A nanobody against the DNA binding domain of a methyltransferase

The target was a methylated-DNA-[protein]-cysteine S-methyltransferase DNA binding domain-containing protein from Gammaproteobacteria.

Target sequence: MNNFAQQVFAFVYQVPAGKVATYGDIAKLAGMPSNARQVGKVLSRLPADSKLPWYRIVNSQGKISLPGDRGDYQRQQLAAEGILLSAHGTISLKTYRIATDYI

Starting nanobody, numbered sequentially along the chain: QVQLVESGGALVQPGGSLRLSCAASGFLDGDSIMRWYRQAPGKEREWVATIVFRGDIKAYEDSVKGRFTISRDDARNTVYLQMNSLKPEDTAVYYCAKLTMNRRRGRFTASWGQGTQVTVSS

Structure prediction before any mutation:
Amino acid sequence: MNNFAQQVFAFVYQVPAGKVATYGDIAKLAGMPSNARQVGKVLSRLPADSKLPWYRIVNSQGKISLPGDRGDYQRQQLAAEGILLSAHGTISLKTYRIATDYI
Amino acid sequence: QVQLVESGGALVQPGGSLRLSCAASGFLDGDSIMRWYRQAPGKEREWVATIVFRGDIKAYEDSVKGRFTISRDDARNTVYLQMNSLKPEDTAVYYCAKLTMNRRRGRFTASWGQGTQVTVSS
Repeated sequence: MNNFAQQVFAFVYQVPAGKVATYGDIAKLAGMPSNARQVGKVLSRLPADSKLPWYRIVNSQGKISLPGDRGDYQRQQLAAEGILLSAHGTISLKTYRIATDYI
Repeated sequence: QVQLVESGGALVQPGGSLRLSCAASGFLDGDSIMRWYRQAPGKEREWVATIVFRGDIKAYEDSVKGRFTISRDDARNTVYLQMNSLKPEDTAVYYCAKLTMNRRRGRFTASWGQGTQVTVSS
């Protein structure tokens, strides 16, 4: 699955600081719109301190679903970029999600 | 600012082949992401193929996989779509696009060509 993983990396790399994308957004950009779970699997193999900003990818509800230290790291990195979590632990997709002209 | 011009569209019989070209007027750097889309009458524009220049990574929509090949010629600043085993359902206007992230807006945008008509008919 090298070609899919490399496309995921290319599009995740493009997500700028202070913004997020969903796993579904990345799957659509990578040309495989039904493969949101595979995006998650590809990104889960990266070391936490990867240069790839995997931490800018959140689920479709704006939630950080990763447990333990990896989820904590994600929250810390997003906070450092000025992204605020709600009282319920969610990120406002209206505020922070990238936009695309998918056509 | 990149301008894109598609060419090579034609009328062909089922089973035939065509090669579409997308000539870029501006520089296509090593981070370029280029795509082919198509739009049949009365239908939404749909993605066909992607080439990510970094790593020369290619991806295809399921219905064209094995029949279409995306490629590039850096010396000519051109991206190609080789289309084999053409079917009537491949009839569409084909567009090439360059995807760009506007980092200030957080928006992926596309620069589009004008399109080239492909018609597959007996």

All structures and binding effects were computed rather than measured, and may be mistaken.

1. The first variant combined Lys58Ser in the binder's CDR2 with Arg103Lys and Phe108Asn in CDR3. Lys58 had grazed target Asn3, Arg103 had rested on target Pro16, and Phe108 had lain against target Phe11, Gln14, Leu29 and Ile98, its backbone hydrogen-bonded to Ala99. Under these replacements, predicted affinity moved sharply downward, and the starting design remained the baseline. No reliable pose emerged. A polar amide at 108 probably suited that largely hydrophobic patch poorly, although its effect was not isolated.

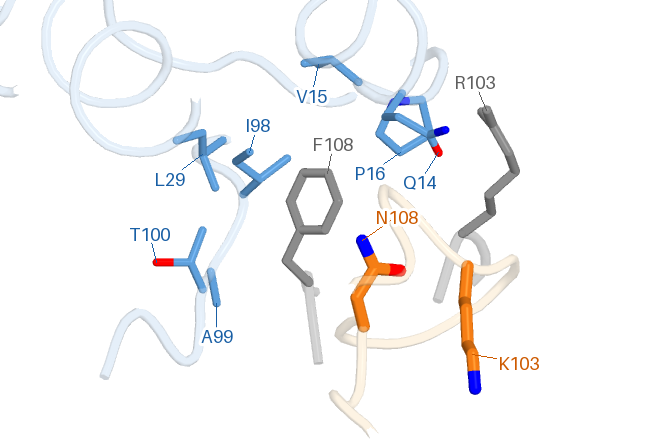
Phe108Asn and Arg103Lys laid onto the earlier pose near target Gln14, Pro16, Leu29 and Ile98, with old side chains gray, new ones orange and target residues blue. Here and below, any dashes link polar atoms that lie close in one sampled model; a bond that most other predictions lack is treated as absent in the text.

2. Met101Glu and Phe108Met both altered CDR3, where Met101 had touched target Gln14, Pro16 and Ile98, beside the patch covered by binder Phe108. With these swapped in, the nanobody ended up a much weaker binder in the prediction. It could not be placed with confidence. Burying a carboxylate against proline and isoleucine may have been costly, as may exchanging a rigid ring for a flexible chain.

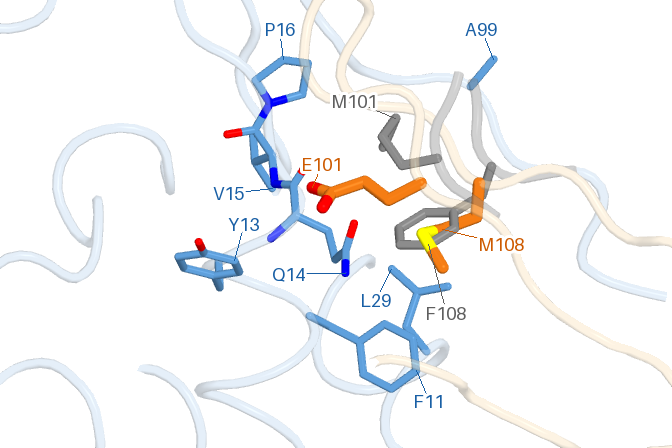
Phe108Met and Met101Glu laid onto the earlier pose, near target Phe11, Gln14, Pro16 and Leu29.

3. Phe108Ile replaced the ring lying on target Phe11 and Leu29, while Thr109Leu changed a neighbor with no lasting target contact. The pair likely made the nanobody a far looser binder than the baseline. No dependable structure was available to explain this, though isoleucine branches close to the backbone and may have fitted awkwardly at 108.

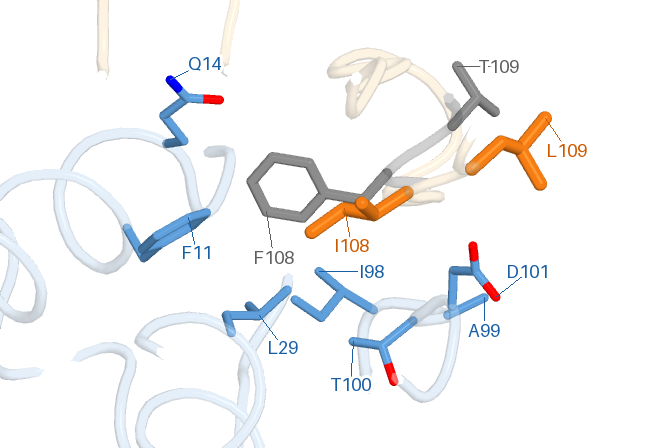
Phe108Ile and Thr109Leu beside target Phe11, Leu29, Ile98 and Asp101.

4. Asp56Asn changed a CDR2 residue without a steady partner, and Phe108Leu replaced the same CDR3 ring. Computationally, this variant bound favorably compared with the baseline, and took its place. Asn56 also stayed free. Leu108 kept target Phe11 and Leu29, traded Gln14 and Ile98 for Thr100, and paired its backbone with target Asp101 as well as Ala99. Leucine plausibly preserved the hydrophobic contact while letting the backbones align, but the removal of charge at 56 could also have contributed.

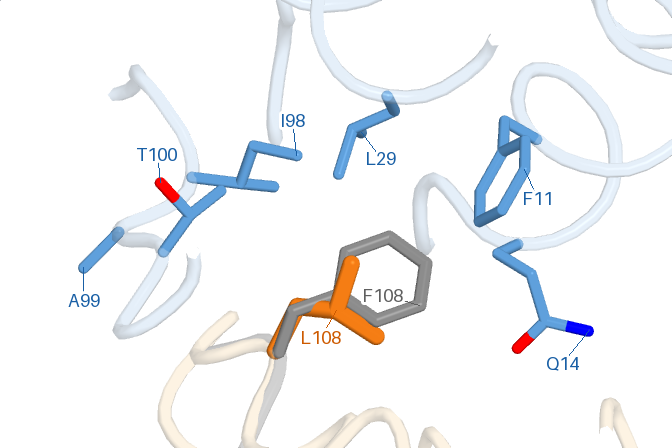
Phe108Leu among target Phe11, Leu29, Ala99 and Thr100.

5. Thr50Tyr and Val52Leu enlarged CDR2 residues that had rested on Gln7 and Ala10 of a target helix. Arg103Phe removed an arginine that had touched target Pro16 and hydrogen-bonded to the Gln14 backbone, though close to the like charge of target Arg56. According to the model, the combination likely diminished binding greatly. No pose was convincing. Crowding at 50 or loss of the arginine's hydrogen bond may have outweighed any relief from repulsion.

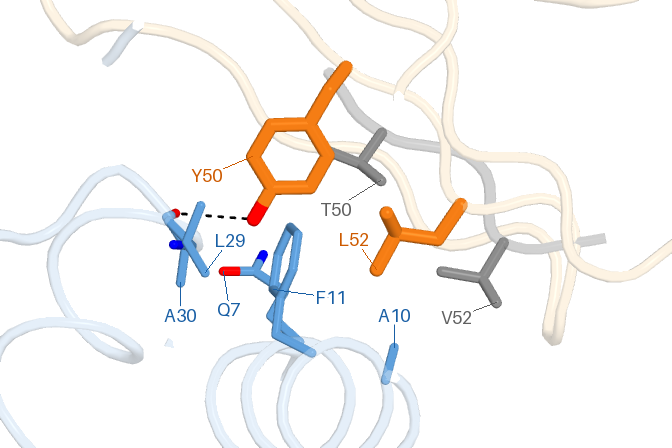
Thr50Tyr and Val52Leu near target Gln7, Ala10, Phe11 and Leu29.

6. Ile57Tyr and Lys58Glu changed adjacent CDR2 residues, the first lying against target Gln6 and the second just reaching target Asn3. Under this pair, computed affinity moved upward, giving a new baseline. Tyr57 covered target Asn3 and Gln6 and made a backbone hydrogen bond to Gln7, while Glu58 made one to Asn3. Framework Tyr37 also gained contact with target Ile103. The CDR2 strand seemed better seated along the helix, though neither replacement could be credited alone.

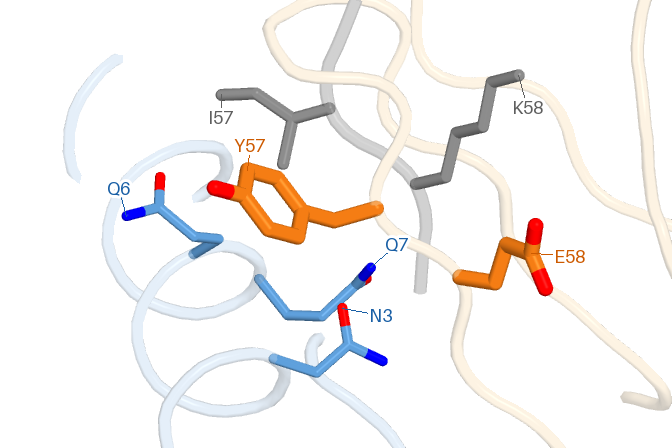
Ile57Tyr and Lys58Glu beside target Asn3, Gln6 and Gln7.

7. Val52Phe put a ring where valine had touched target Ala10, and Asn56Asp restored a charge at a position without steady contact. Once these were swapped in, the modelled nanobody became a much weaker binder. Its placement was uncertain, so the cause stayed open: a wholly nonpolar ring may have fitted poorly here, or the carboxylate may have been unfavorable.

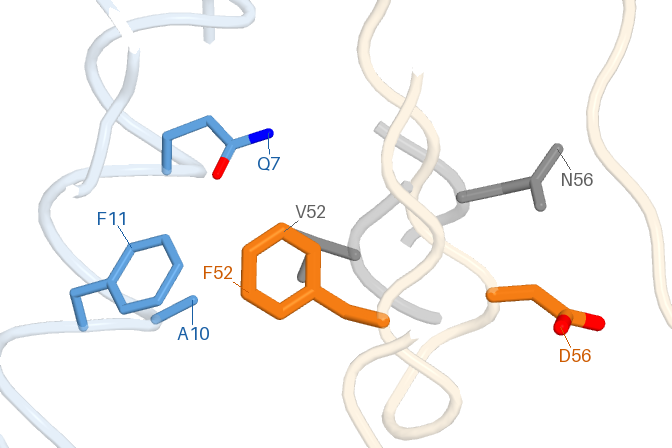
Val52Phe and Asn56Asp with target Gln7, Ala10 and Phe11.

8. Arg54Asp in CDR2 and Arg105Glu in CDR3 reversed the charges of residues that had only brushed target Tyr13 and Lys19, respectively. Relative to the baseline, the expected result was a far looser binder. No trustworthy pose was found, and such faint contacts did not explain the loss. The large shift toward negative charge was one possible cause.

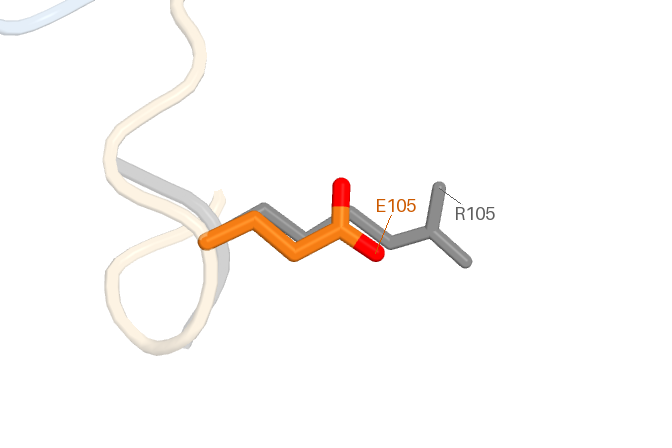
Arg105Glu, with no target residue close enough to be drawn.

9. Val52Tyr, Gly55Leu and Tyr57Ile reshaped CDR2. Val52 had touched target Ala10, Gly55 had lacked a regular partner, and Tyr57 had engaged target Asn3, Gln6 and Gln7. In the computation, this variant compared favorably with the baseline and was carried forward. Tyr52 lay on target Ala10 and Tyr13 and hydrogen-bonded to Gln14, Leu55 reached target Tyr13, and Ile57 covered target Gln6 and Ala10. Binder Asp31 and Arg35 gained hydrogen bonds to target Gln14 and Gln7, although Trp47 left target Gly31 and Leu108 left target Ile103. Broader coverage of the helix, with partners for its glutamines, probably outweighed those losses.

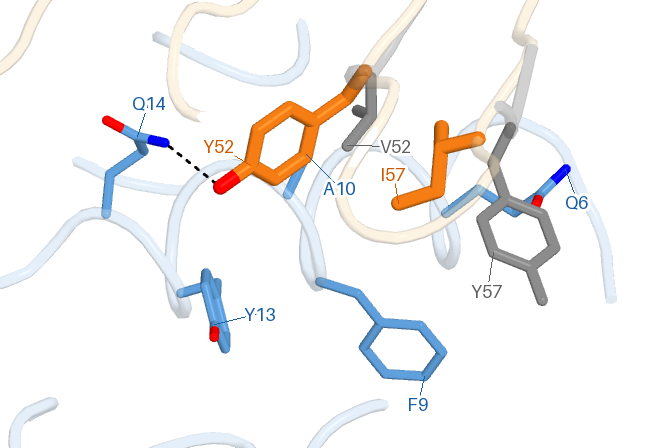
Tyr57Ile and Val52Tyr near target Gln6, Ala10, Tyr13 and Gln14, with the old binder laid onto the new pose.

10. Glu58Met removed a charge that had skimmed target Asn3 and Gln6, and Thr109Val removed the hydroxyl from a residue now resting on target Asp101. The model indicated that these replacements likely diminished binding severely. Met58 stayed peripheral and Val109 scarcely reached Asp101. In CDR1, Asp31 and Arg35 lost their new hydrogen bonds, and Ile33 left target Ala10. Nonpolar side chains may have been poorly suited to these polar edges.

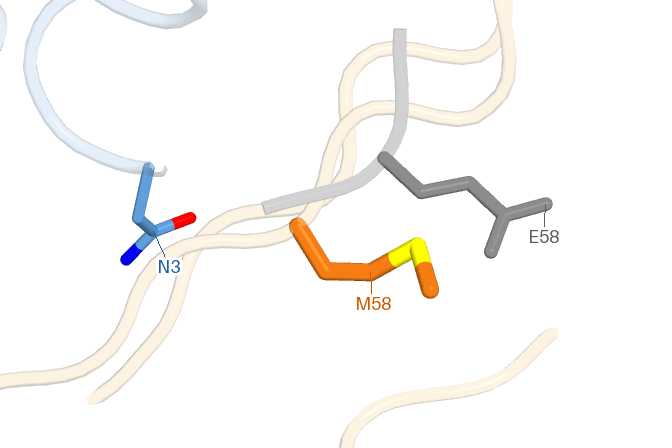
Glu58Met beside target Asn3.

11. Tyr52Phe came with Glu58Pro and Asn102Asp. Tyr52 had bonded to target Gln14, Glu58 had made only glancing contacts, and Asn102 in CDR3 had made none that persisted. Under these replacements, predicted affinity fell steeply. Phe52 kept target Ala10 but shifted from Tyr13 and Gln14 toward Gln7 and Phe11, while binder Leu55 lost Tyr13 and Asp31 lost its hydrogen bond. This suggested that the hydroxyl had oriented the ring, although proline's backbone constraint or the added charge could also have mattered.

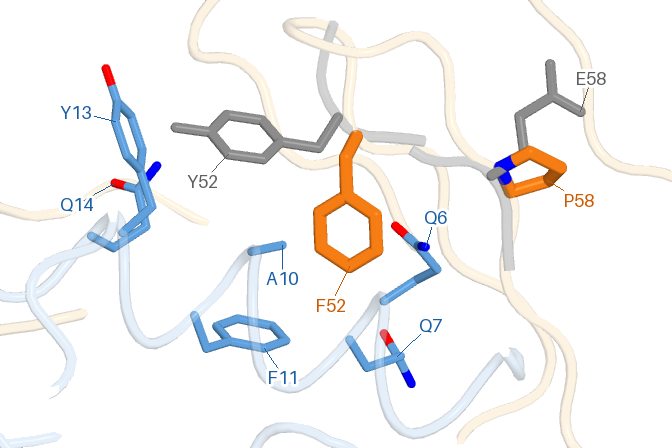
Tyr52Phe and Glu58Pro along target Gln7, Ala10, Phe11, Tyr13 and Gln14.

12. Leu99Thr, Arg105Lys and Gly106Ile all lay in CDR3. Leu99 had pressed on target Phe11, Arg105 had grazed target Lys19, and Gly106 had paired with the backbone of target Ala99. With these swapped in, the nanobody ended up a weaker binder by prediction. Thr99 still touched Phe11, Lys105 had no stable partner, and Ile106 kept the backbone bond while reaching target Lys19 and Ile98. Elsewhere, binder Leu55 gained target Leu52, but Ala59 left target Asn3 and Gln7. The added contacts perhaps failed to repay poorer hydrophobic cover of Phe11.

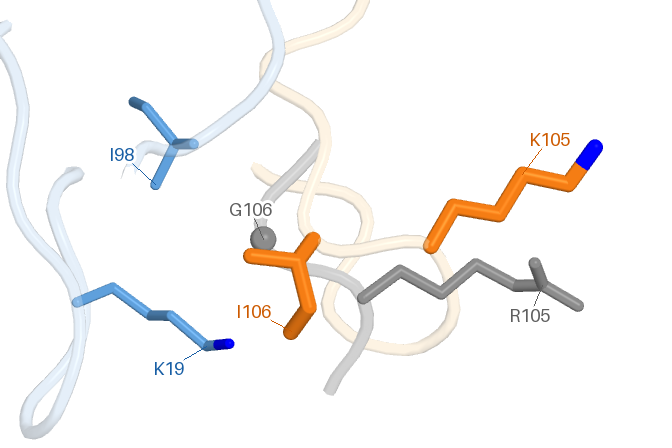
Gly106Ile and Arg105Lys near target Lys19 and Ile98.

13. Glu58Thr changed the glutamate near target Asn3 and Gln6, and Leu108Phe restored the original ring where leucine had touched target Phe11, Leu29 and Thr100. The pair likely made the nanobody much looser in its binding than the baseline. Thr58 only brushed target Gln6, whereas Phe108 kept leucine's contacts and added target Gln14 and Ile98. The contacts therefore did not explain the result, though it agreed with the earlier comparison involving leucine and phenylalanine.

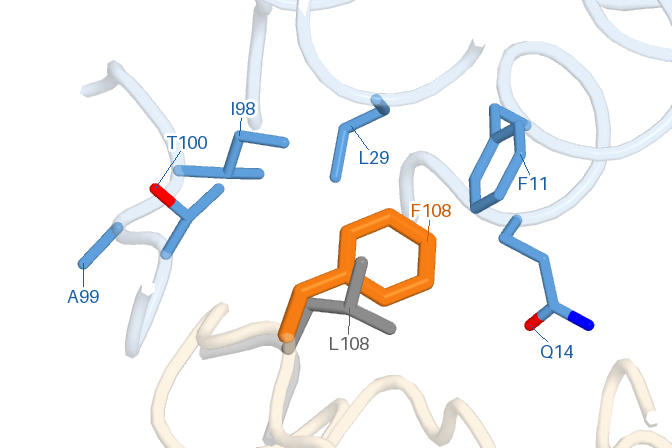
Leu108Phe among target Phe11, Gln14, Leu29, Ile98 and Thr100.

14. Asp31Glu lengthened the CDR1 residue with a backbone hydrogen bond to target Gln14, and Ala59Val enlarged a CDR2 residue lying on target Asn3 and Gln7. Computationally, this variant bound very unfavorably compared with the baseline. Val59 kept its partners, but Glu31 lost the bond. Binder Tyr52 moved from target Tyr13 toward Gln7 and Phe11, and Thr50 lost its hydrogen bond to Gln7. Even modest extra bulk may have shifted the binder along the helix.

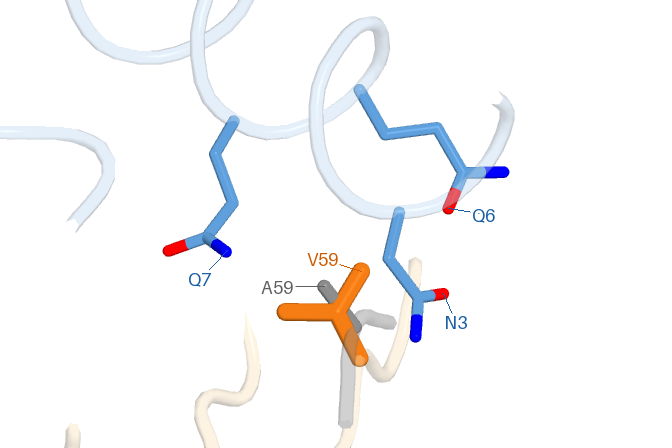
Ala59Val beside target Asn3, Gln6 and Gln7.

15. Leu55Gly removed the side chain resting on target Tyr13, and Glu58Ile replaced the glutamate at the edge of the site. From what the model showed, they likely diminished binding by a wide margin. Gly55 held no contact, Ile58 hardly reached target Gln6, and binder Asp31 and Ile33 lost their respective links to target Gln14 and Ala10. Uncovering Tyr13 was a plausible cost, inseparable here from the change at 58.

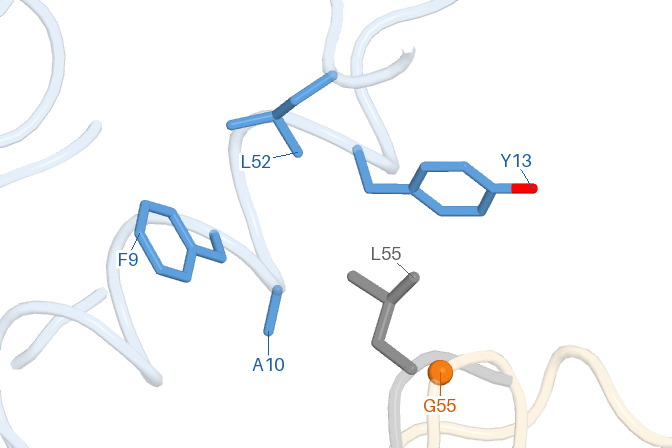
Leu55Gly near target Phe9, Ala10, Tyr13 and Leu52.

16. Met101Asn, Arg105Asn and Thr109Asn placed amides along CDR3. Met101 had covered target Gln14, Pro16 and Ile98, Arg105 had skimmed target Lys19, and Thr109 had leaned on target Asp101. Under this set, modelled affinity moved far downward, and no credible pose remained. As with glutamate earlier, a polar residue at 101 probably could not stand in for methionine's long nonpolar chain.

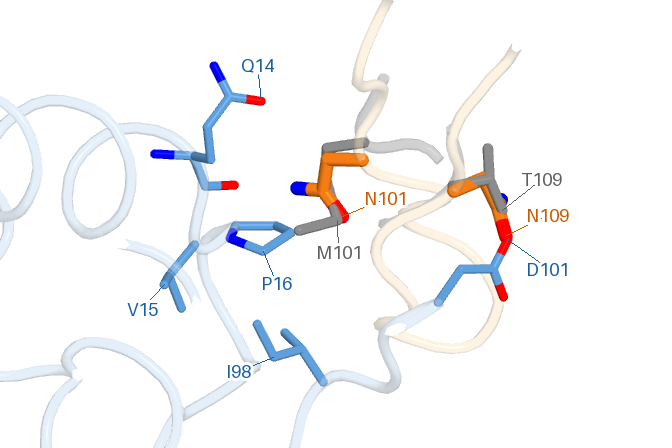
Met101Asn and Thr109Asn laid onto the earlier pose, near target Gln14, Pro16, Ile98 and Asp101.

17. Arg54Phe and Arg105Tyr exchanged arginines for aromatic residues, where Arg54 had come to lie on target Tyr13 and Arg105 had lightly touched target Lys19. With both swapped in, the nanobody ended up a far weaker predicted binder. Tyr105 remained marginal, and Phe54 lost Tyr13, as did binder Tyr52. Arginine at 54 may have offered a cation–aromatic interaction that neither phenylalanine nor aspartate could supply.

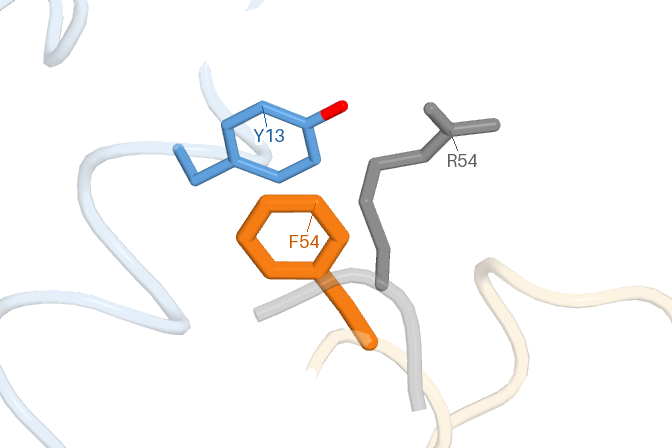
Arg54Phe with target Tyr13.

The best design was variant 9, predicted to bind far better than the start. It carried Val52Tyr, Gly55Leu, Asp56Asn, Lys58Glu and Phe108Leu, with position 57 returned to isoleucine.

Final sequence: QVQLVESGGALVQPGGSLRLSCAASGFLDGDSIMRWYRQAPGKEREWVATIYFRLNIEAYEDSVKGRFTISRDDARNTVYLQMNSLKPEDTAVYYCAKLTMNRRRGRLTASWGQGTQVTVSS

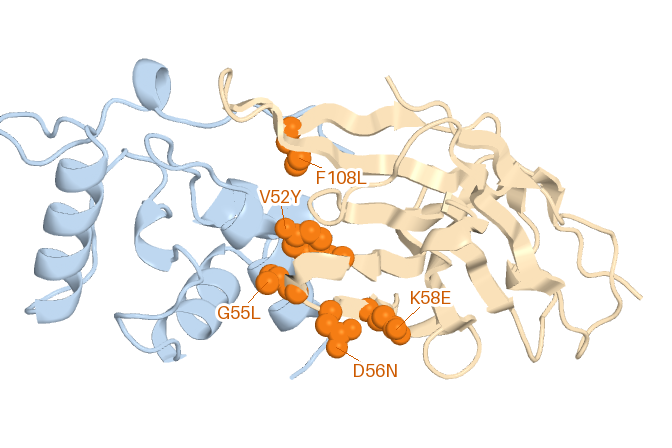
The whole final complex, with the target pale blue, the binder pale orange and side chains that differ from the start as orange spheres.

The predictions favored a binder that covered the target helix from Asn3 to Gln14 with a mixture of nonpolar surface and hydrogen bonds. Binder Tyr52 supplied both, Arg54 and Leu55 lay on target Tyr13, and Ile33, Ile57 and a small Ala59 fitted along the helix. Binder Asp31, Arg35 and Thr50 bonded to its glutamines. In CDR3, the preference was for aliphatic Leu99, Met101 and Leu108 over target Phe11, Pro16, Leu29 and Ile98. Binder positions 106 and 108 paired with the target backbone, and Arg107 formed a salt bridge with target Asp101.

The predictions disfavored polar residues at binder positions 99, 101 and 108, extra bulk at 31, 50 and 59, and loss of the Tyr52 hydroxyl or of Arg54, Leu55, Arg105 or Thr109. Every variant that replaced Glu58 also fared much worse, despite its faint contacts. Because replacements always came in groups, each of these preferences remained an inference.